Substitutions in a minibinder against a DUF4240 domain protein

The binder covers a surface of helices and loops on a DUF4240 domain-containing protein from Eubacteriales, where aromatic side chains lie among many acidic ones. It is an 85-residue minibinder that meets this surface mainly through its N-terminal loop and third helix. Every structure described here, and every gain, loss or tie, is computed rather than measured.

Target sequence: MNDNKFWELIDDSKRKSKGDPEKQIEFLVSNIAELPEQEIYEFDKIFYKYYVASYTSELWAAAYIINGGCSDDGFDYFRGWLISQGKEVYENALKEPESLAEVISEDEAGNIDFEDILYVSFDAYKLKTGKDDFYDKVQRTECPEIELTWSENEEVLEEMFPKLVKKFWQ

Starting binder: RFRFSAGFNREHRMERLLEYLSEEEADRIFDYLDEEVYPRDPRAYHRVRRHQYYLFEGELDRREFLERLADEFDNEFGEYLRSLA

In silico complex, binder last:
Amino acid sequence: MNDNKFWELIDDSKRKSKGDPEKQIEFLVSNIAELPEQEIYEFDKIFYKYYVASYTSELWAAAYIINGGCSDDGFDYFRGWLISQGKEVYENALKEPESLAEVISEDEAGNIDFEDILYVSFDAYKLKTGKDDFYDKVQRTECPEIELTWSENEEVLEEMFPKLVKKFWQ
Amino acid sequence: RFRFSAGFNREHRMERLLEYLSEEEADRIFDYLDEEVYPRDPRAYHRVRRHQYYLFEGELDRREFLERLADEFDNEFGEYLRSLA
Repeated sequence: MNDNKFWELIDDSKRKSKGDPEKQIEFLVSNIAELPEQEIYEFDKIFYKYYVASYTSELWAAAYIINGGCSDDGFDYFRGWLISQGKEVYENALKEPESLAEVISEDEAGNIDFEDILYVSFDAYKLKTGKDDFYDKVQRTECPEIELTWSENEEVLEEMFPKLVKKFWQ
Repeated sequence: RFRFSAGFNREHRMERLLEYLSEEEADRIFDYLDEEVYPRDPRAYHRVRRHQYYLFEGELDRREFLERLADEFDNEFGEYLRSLA
């Protein structure tokens, strides 16, 4: 398992699910469970690497604007959603969070979260082995603390991300 | 407009929980969730975090919160939580 195979699985899951999150989870869990156990561990480590890499002040501000507020668990689920959208959407959002204005419709705003994707490695391991000791095998370090460079002030957020504010704070 | 606290994190959750519980009680809950719940049932871990938000938002009082938390655990920890309610 490497980064390219990881993103191939994610991109395939998005394409084949046709935007249905339950089908995307089903695809991921079944396909990951067919991998050797060691590759399941490697998939989870790569997932967690991208999950931690998206834990940024600027993306939290974007999530805050898009969802109309964003607690720590809301941002956890937003970052899961971001990974689920595939490599291109993920990389563009990290580089420029305003790229999300072209991906998210006004109808989706307020509901940009995907909790179940956080569990696909654990679920695939359990499907393959019948065991629930996945996290005895795969140690995850805590996400580093970050300091926010923004406030809930509308003027601050509008200066940071005018496209997101215009589209989602109407 | 929708508004939620930005940057509300684990440290803030602990600070808010101390408005309802002693430090020993809050520490024991956080330690149990991290050490006993998350590794075996990450879904239950996230569900319990949601009950904390209901408490902080005033949807639950202290007794209701502890009872809901206890309902997640059919064991001695659940009994401990009920004893606090």

Each round alters the baseline, the best design so far. Substitutions always refer to the binder.

Round 1 makes S5N in the N-terminal loop, where the serine only grazes target C70, S71 and E152. Predicted affinity is essentially unchanged, and the baseline stays. The asparagine rests against target E152, a contact that seems to add little.

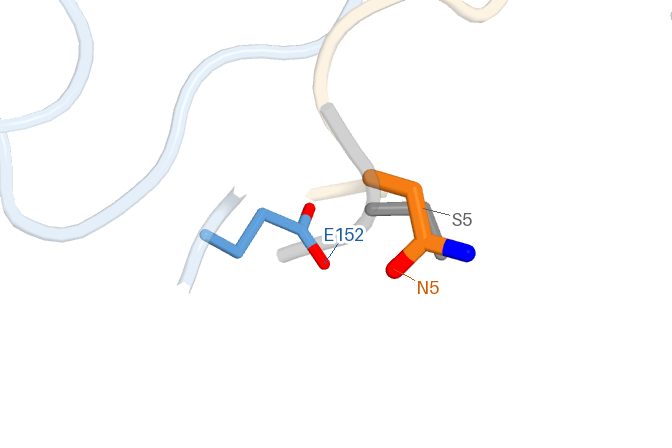
S5N beside target E152, with the old side chain gray, the new one orange and target residues blue. Dashes in these pictures mark polar contacts in a single prediction; the text follows the consensus of the predictions, so the two can differ.

Round 2 tests R49I in helix 3. The arginine forms salt bridges with target D72 and D76 and lies against D73. The two designs are about level by the score, so the baseline stands. Isoleucine makes no lasting target contact, which suggests that these bridges are dispensable, perhaps because exposed ion pairs barely repay the cost of shedding water.

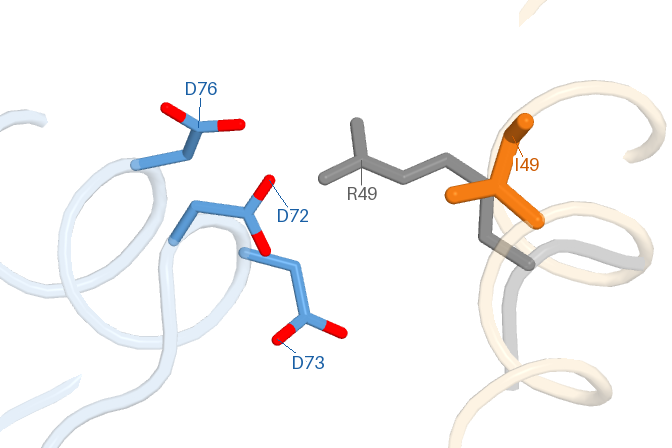
R49I with target D72, D73 and D76.

Round 3 introduces A6P. This loop alanine sits against target Y64, W150 and E152, and its backbone hydrogen-bonds to E152. There is no clear predicted change, and alanine is kept. Proline, which has no amide hydrogen, loses the bond but adds contact with target L148, so the effects may cancel.

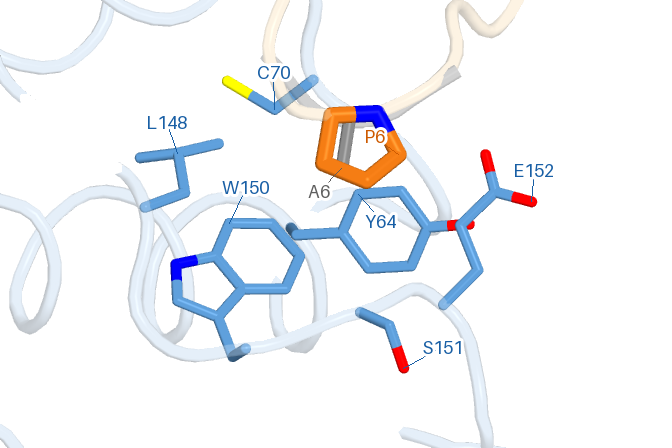
A6P among target Y64, L148, W150 and E152.

Round 4 combines F4Y and P42N. Loop residue F4 brushes target Y64, C70 and E152, while P42 in helix 3 lies against target Y119 and F122. The pair brings a large predicted loss and is discarded. The variant cannot be placed reliably on the target. Removing proline from an aromatic patch may be costly, but neither substitution is tested alone.

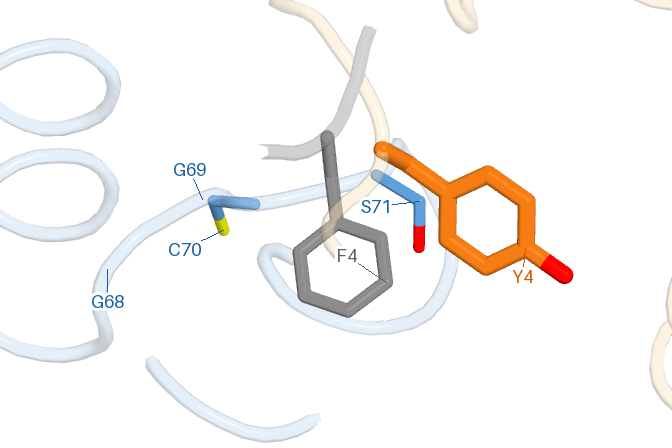
F4Y near target G68, G69, C70 and S71.

Round 5 makes G7K, P39Y and R40N, all in loops. G7 lightly touches target W60 and L148, and P39 grazes F122, D132 and Y135. R40 lies against target D132 and D133, forming salt bridges with D132 and D136. Predicted affinity falls sharply, and the set is dropped. The binder shifts, the bridges disappear, and none of the new residues makes a firm contact. Lost charge pairing or altered loop geometry could be responsible.

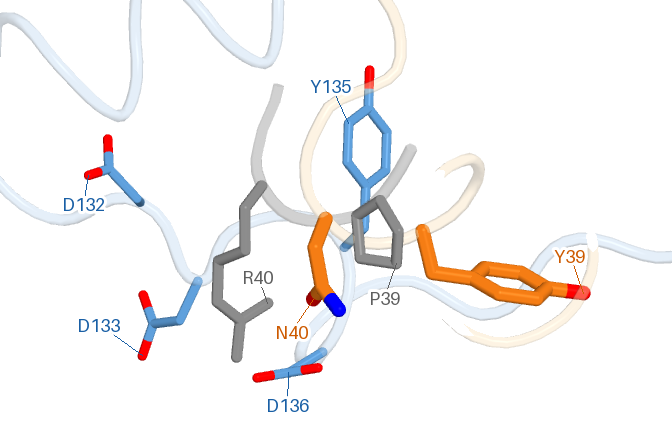
R40N and P39Y with target D132, D133, Y135 and D136.

Round 6 pairs P42E with A44L in helix 3. P42 contacts target Y119 and F122, whereas A44 has no stable partner on the target. The variant is superior by the score and becomes the baseline. E42 lies against target Y119 and Y135 and forms a salt bridge with R140. Binder H46 gains contact with target D76 and L118, while binder R40 leaves D132 and D133. The new bridge is a plausible cause, although L44, still away from the target, could help by stabilizing the helix.

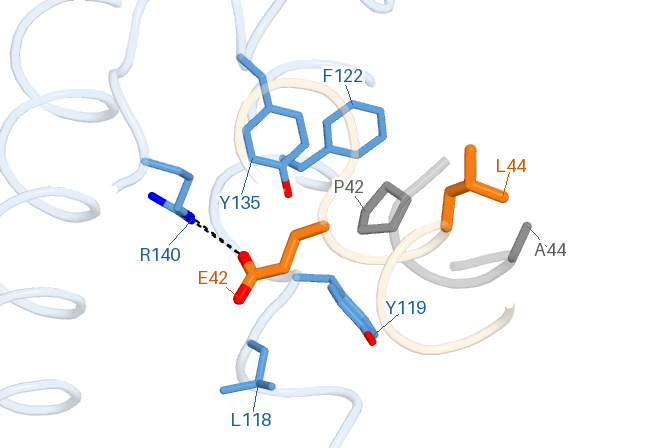
P42E and A44L with target L118, Y119, F122, Y135 and R140.

Round 7 tests Y38P in helix 2. In the current baseline, the tyrosine hydrogen-bonds to target Y48 and rests on R140 and E142. This is predicted to impair binding severely, so tyrosine stays. Proline holds none of these contacts and probably also distorts the helix.

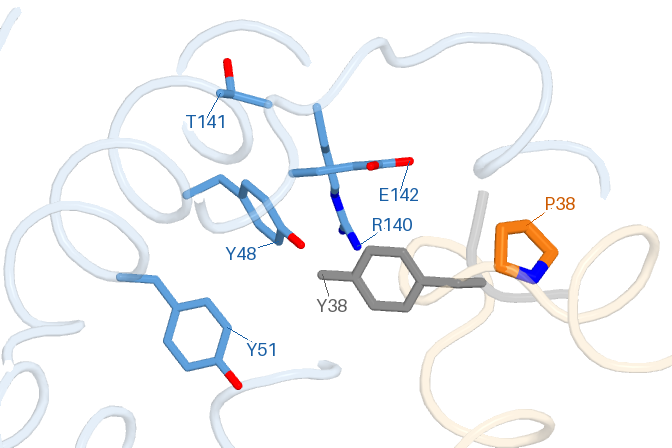
Y38P with target Y48, R140 and E142.

Round 8 makes D41K in the loop before helix 3, where the aspartate only skims target Y135. The variant is far inferior by the score and is set aside. No dependable bound arrangement emerges, and so faint a contact does not explain why. Aspartate often caps the start of a helix, a role that lysine would fill poorly.

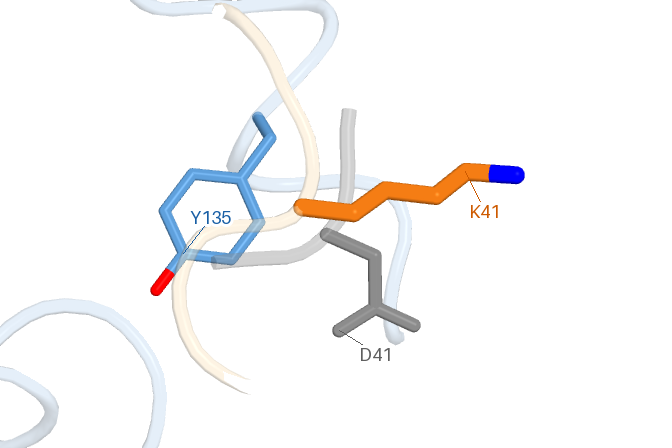
D41K near target Y135.

Round 9 combines P39V and Y53F. P39 grazes target Y135 and R140. Y53, in helix 3, lies against target S71 and D73 and hydrogen-bonds to D72. Predicted affinity falls, and both are rejected. V39 remains marginal to the interface, and F53 retains only the contact with target D73. The missing hydroxyl is a likely factor, though the loop change may contribute.

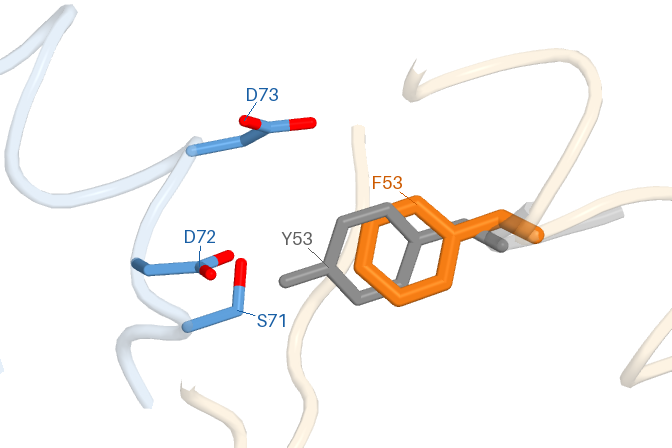
Y53F with target S71, D72 and D73.

Round 10 makes F8H and P39L. Loop residue F8 rests on target S71 and shares a backbone hydrogen bond with D72, while P39 again has only glancing contacts. A large predicted loss leaves the baseline in place. H8 keeps the bond but loses target S71, and binder Y38 slips off target R140. Either the smaller, more polar ring or a loop loosened by losing proline could account for this.

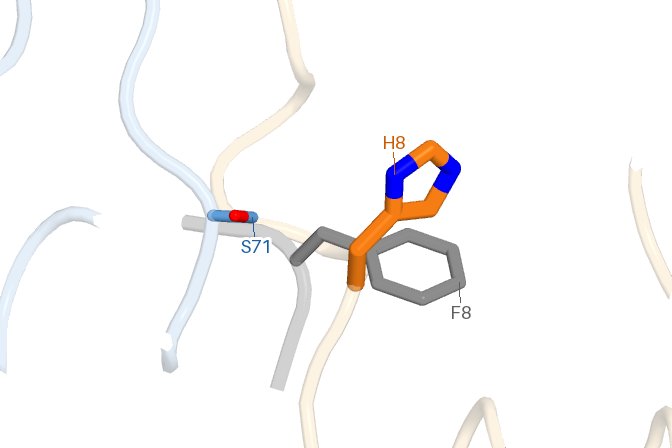
F8H beside target S71.

Round 11 brings together R10K, D34I and E42T. R10 in helix 1 skims target D72, and D34 in helix 2 sits near the like-charged target E142. E42 contacts target Y119 and Y135 and pairs with R140. The combination is predicted to impair binding greatly and is not kept. Its position on the target is uncertain. Threonine cannot make the salt bridge, which may matter, but the other substitutions could also be at fault.

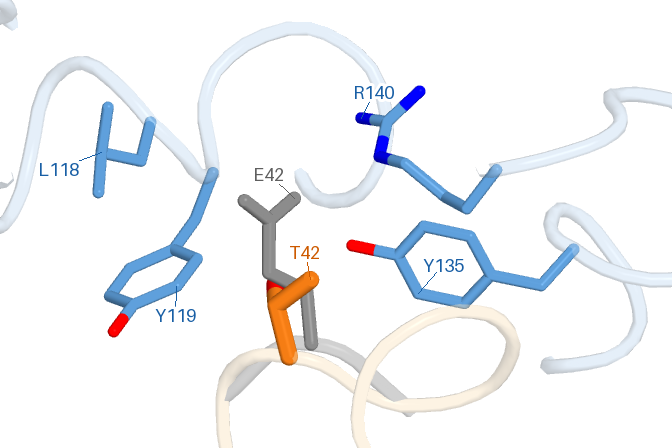
E42T, overlaid on the baseline complex, with target L118, Y119, Y135 and R140.

Round 12 tests R43F in helix 3. The arginine lies along target Y119 and forms a salt bridge with D123. Predicted affinity drops steeply, so arginine remains. No reliable complex is obtained. Arginine's long chain and charged tip probably suit a ring beside a carboxylate, whereas phenylalanine offers the acid nothing.

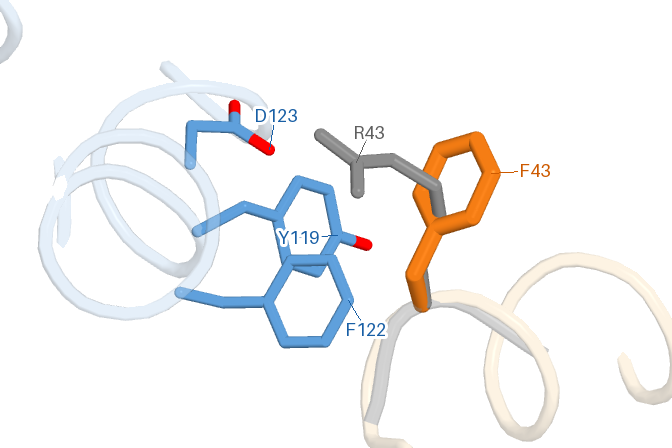
R43F, overlaid on the baseline complex, with target Y119, F122 and D123.

Round 13 makes S5A, where the loop serine now brushes target Y64 and E152. The result is a predicted gain, and the variant becomes the baseline. A5 itself hardly reaches target E152, but binder A6 gains contact with target S151. Since asparagine here was neutral, the benefit may come from how the loop settles.

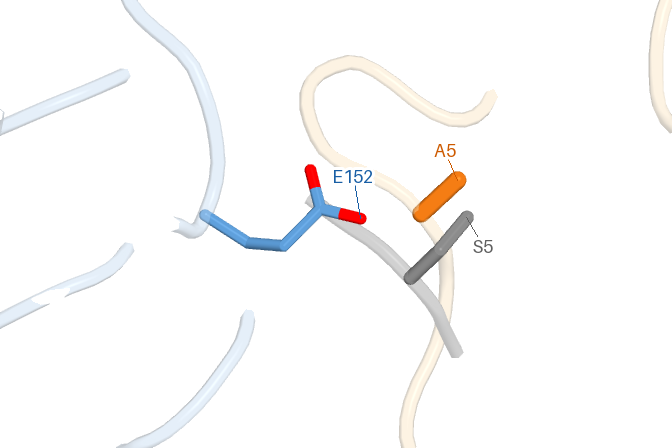
S5A beside target E152.

Round 14 introduces N9D, at a loop position in light contact with target W60 and D72. It is inferior by the score and is dropped. Aspartate keeps the same faint contacts, so repulsion from target D72 is a reasonable explanation.

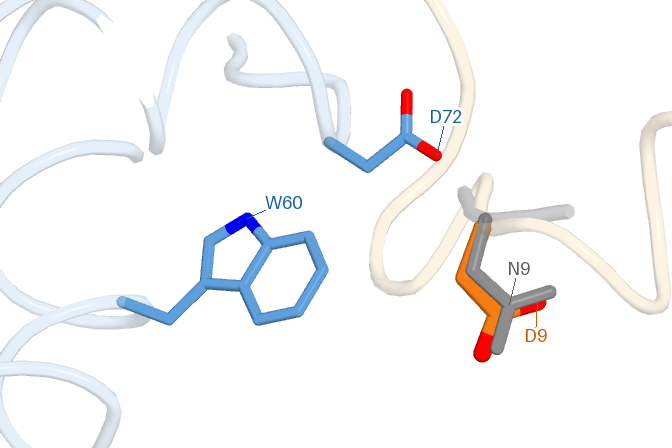
N9D with target W60 and D72.

Round 15 combines F4Y, E11D and H51Y. F4 now rests on target S71, while E11 in helix 1 and H51 in helix 3 make no persistent target contact. The set is predicted to improve binding and is carried forward. Y4 keeps target S71 and adds a backbone hydrogen bond to Y64, and binder R3 gains contact with target G69. Binder D11 and Y51 stay off the interface. A better seated loop may explain the gain, though no single substitution can be credited. The result also makes P42N the likelier cause of the loss in round 4, allowing for the changed baseline.

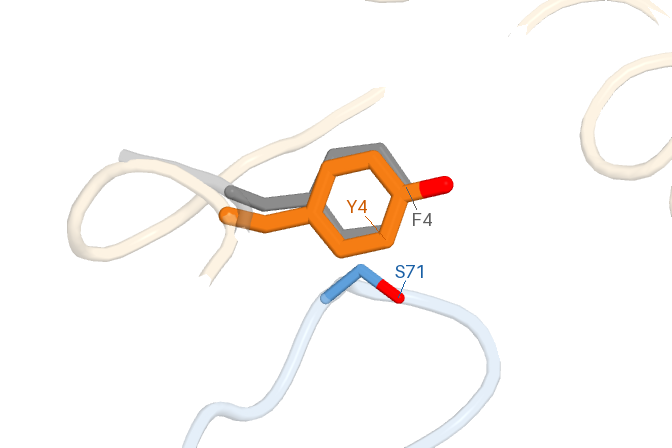
F4Y beside target S71.

Round 16 tests Y53F alone, at the tyrosine that contacts target S71 and D73 and hydrogen-bonds to D72. Predicted affinity falls, and tyrosine is retained. Phenylalanine preserves both ring contacts but cannot bond to target D72, and binder Y4 loses its bond to target Y64. Together with round 9, this points to a useful role for the hydroxyl.

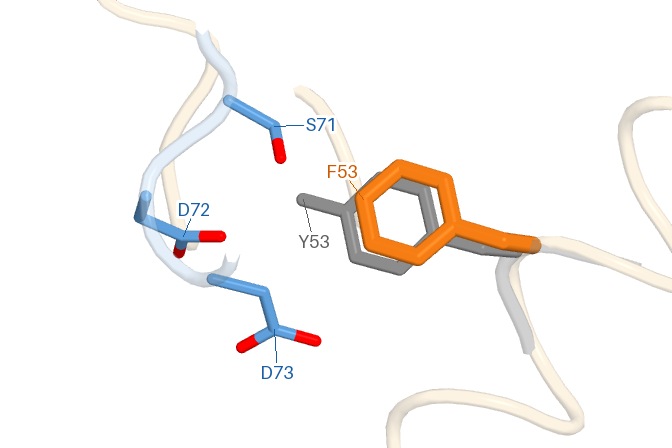
Y53F with target S71, D72 and D73.

Round 17 makes R3K and R40K, both in loops. R3 lies against target G68, G69 and W169, while R40 only grazes target Y135. The pair is far inferior by the score and is rejected. The binder shifts, K3 merely brushes target E152, and binder Y4 and A6 each lose a contact. Charge is conserved, so arginine's flat guanidinium group may be what matters, more plausibly at position 3, though K40 cannot be excluded.

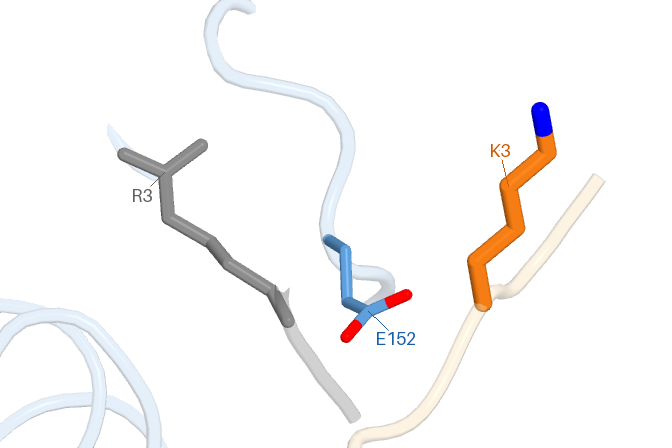
R3K near target E152, with the baseline binder overlaid on the variant's pose.

The best design is the round 15 variant, carrying F4Y, S5A, E11D, P42E, A44L and H51Y. It is far superior to the start by the score, and its interface is predicted with confidence.

Final binder: RFRYAAGFNRDHRMERLLEYLSEEEADRIFDYLDEEVYPRDERLYHRVRRYQYYLFEGELDRREFLERLADEFDNEFGEYLRSLA

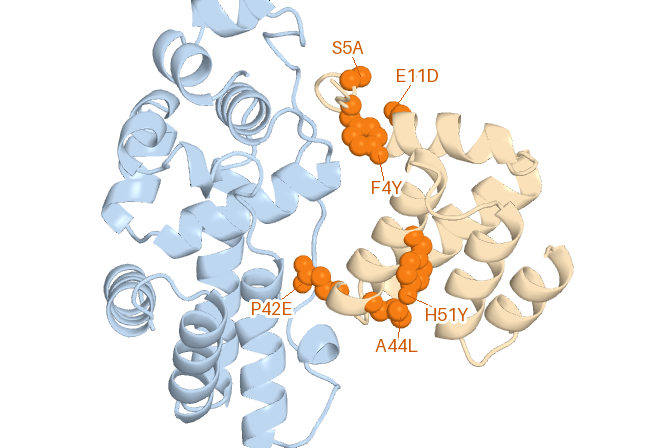
The final complex, with the target pale blue, the binder pale orange and side chains that differ from the start as orange spheres.

Against this target, the predictions favor a helix 3 that serves aromatic and charged residues together. It carries glutamate at 42 for target Y135 and R140, arginine at 43 for target Y119 and D123, and a tyrosine hydroxyl at 53 for target D72. Binder H46 on target Y77, R50 on target E115 and R13 on target D72 also contribute contacts but were never varied. Position 49 tolerates losing its salt bridges.

In the N-terminal loop, the predictions favor alanine at 5 and accept alanine or proline at 6. On less direct evidence, they favor arginine at 3 against target W169, and tyrosine at 4 and phenylalanine at 8 against target S71. They argue against an acid at 9, proline in place of Y38, lysine in place of D41, and phenylalanine at 43 or 53. Binder P39 is also best left alone, since every replacement accompanied a predicted loss, although none was tested singly.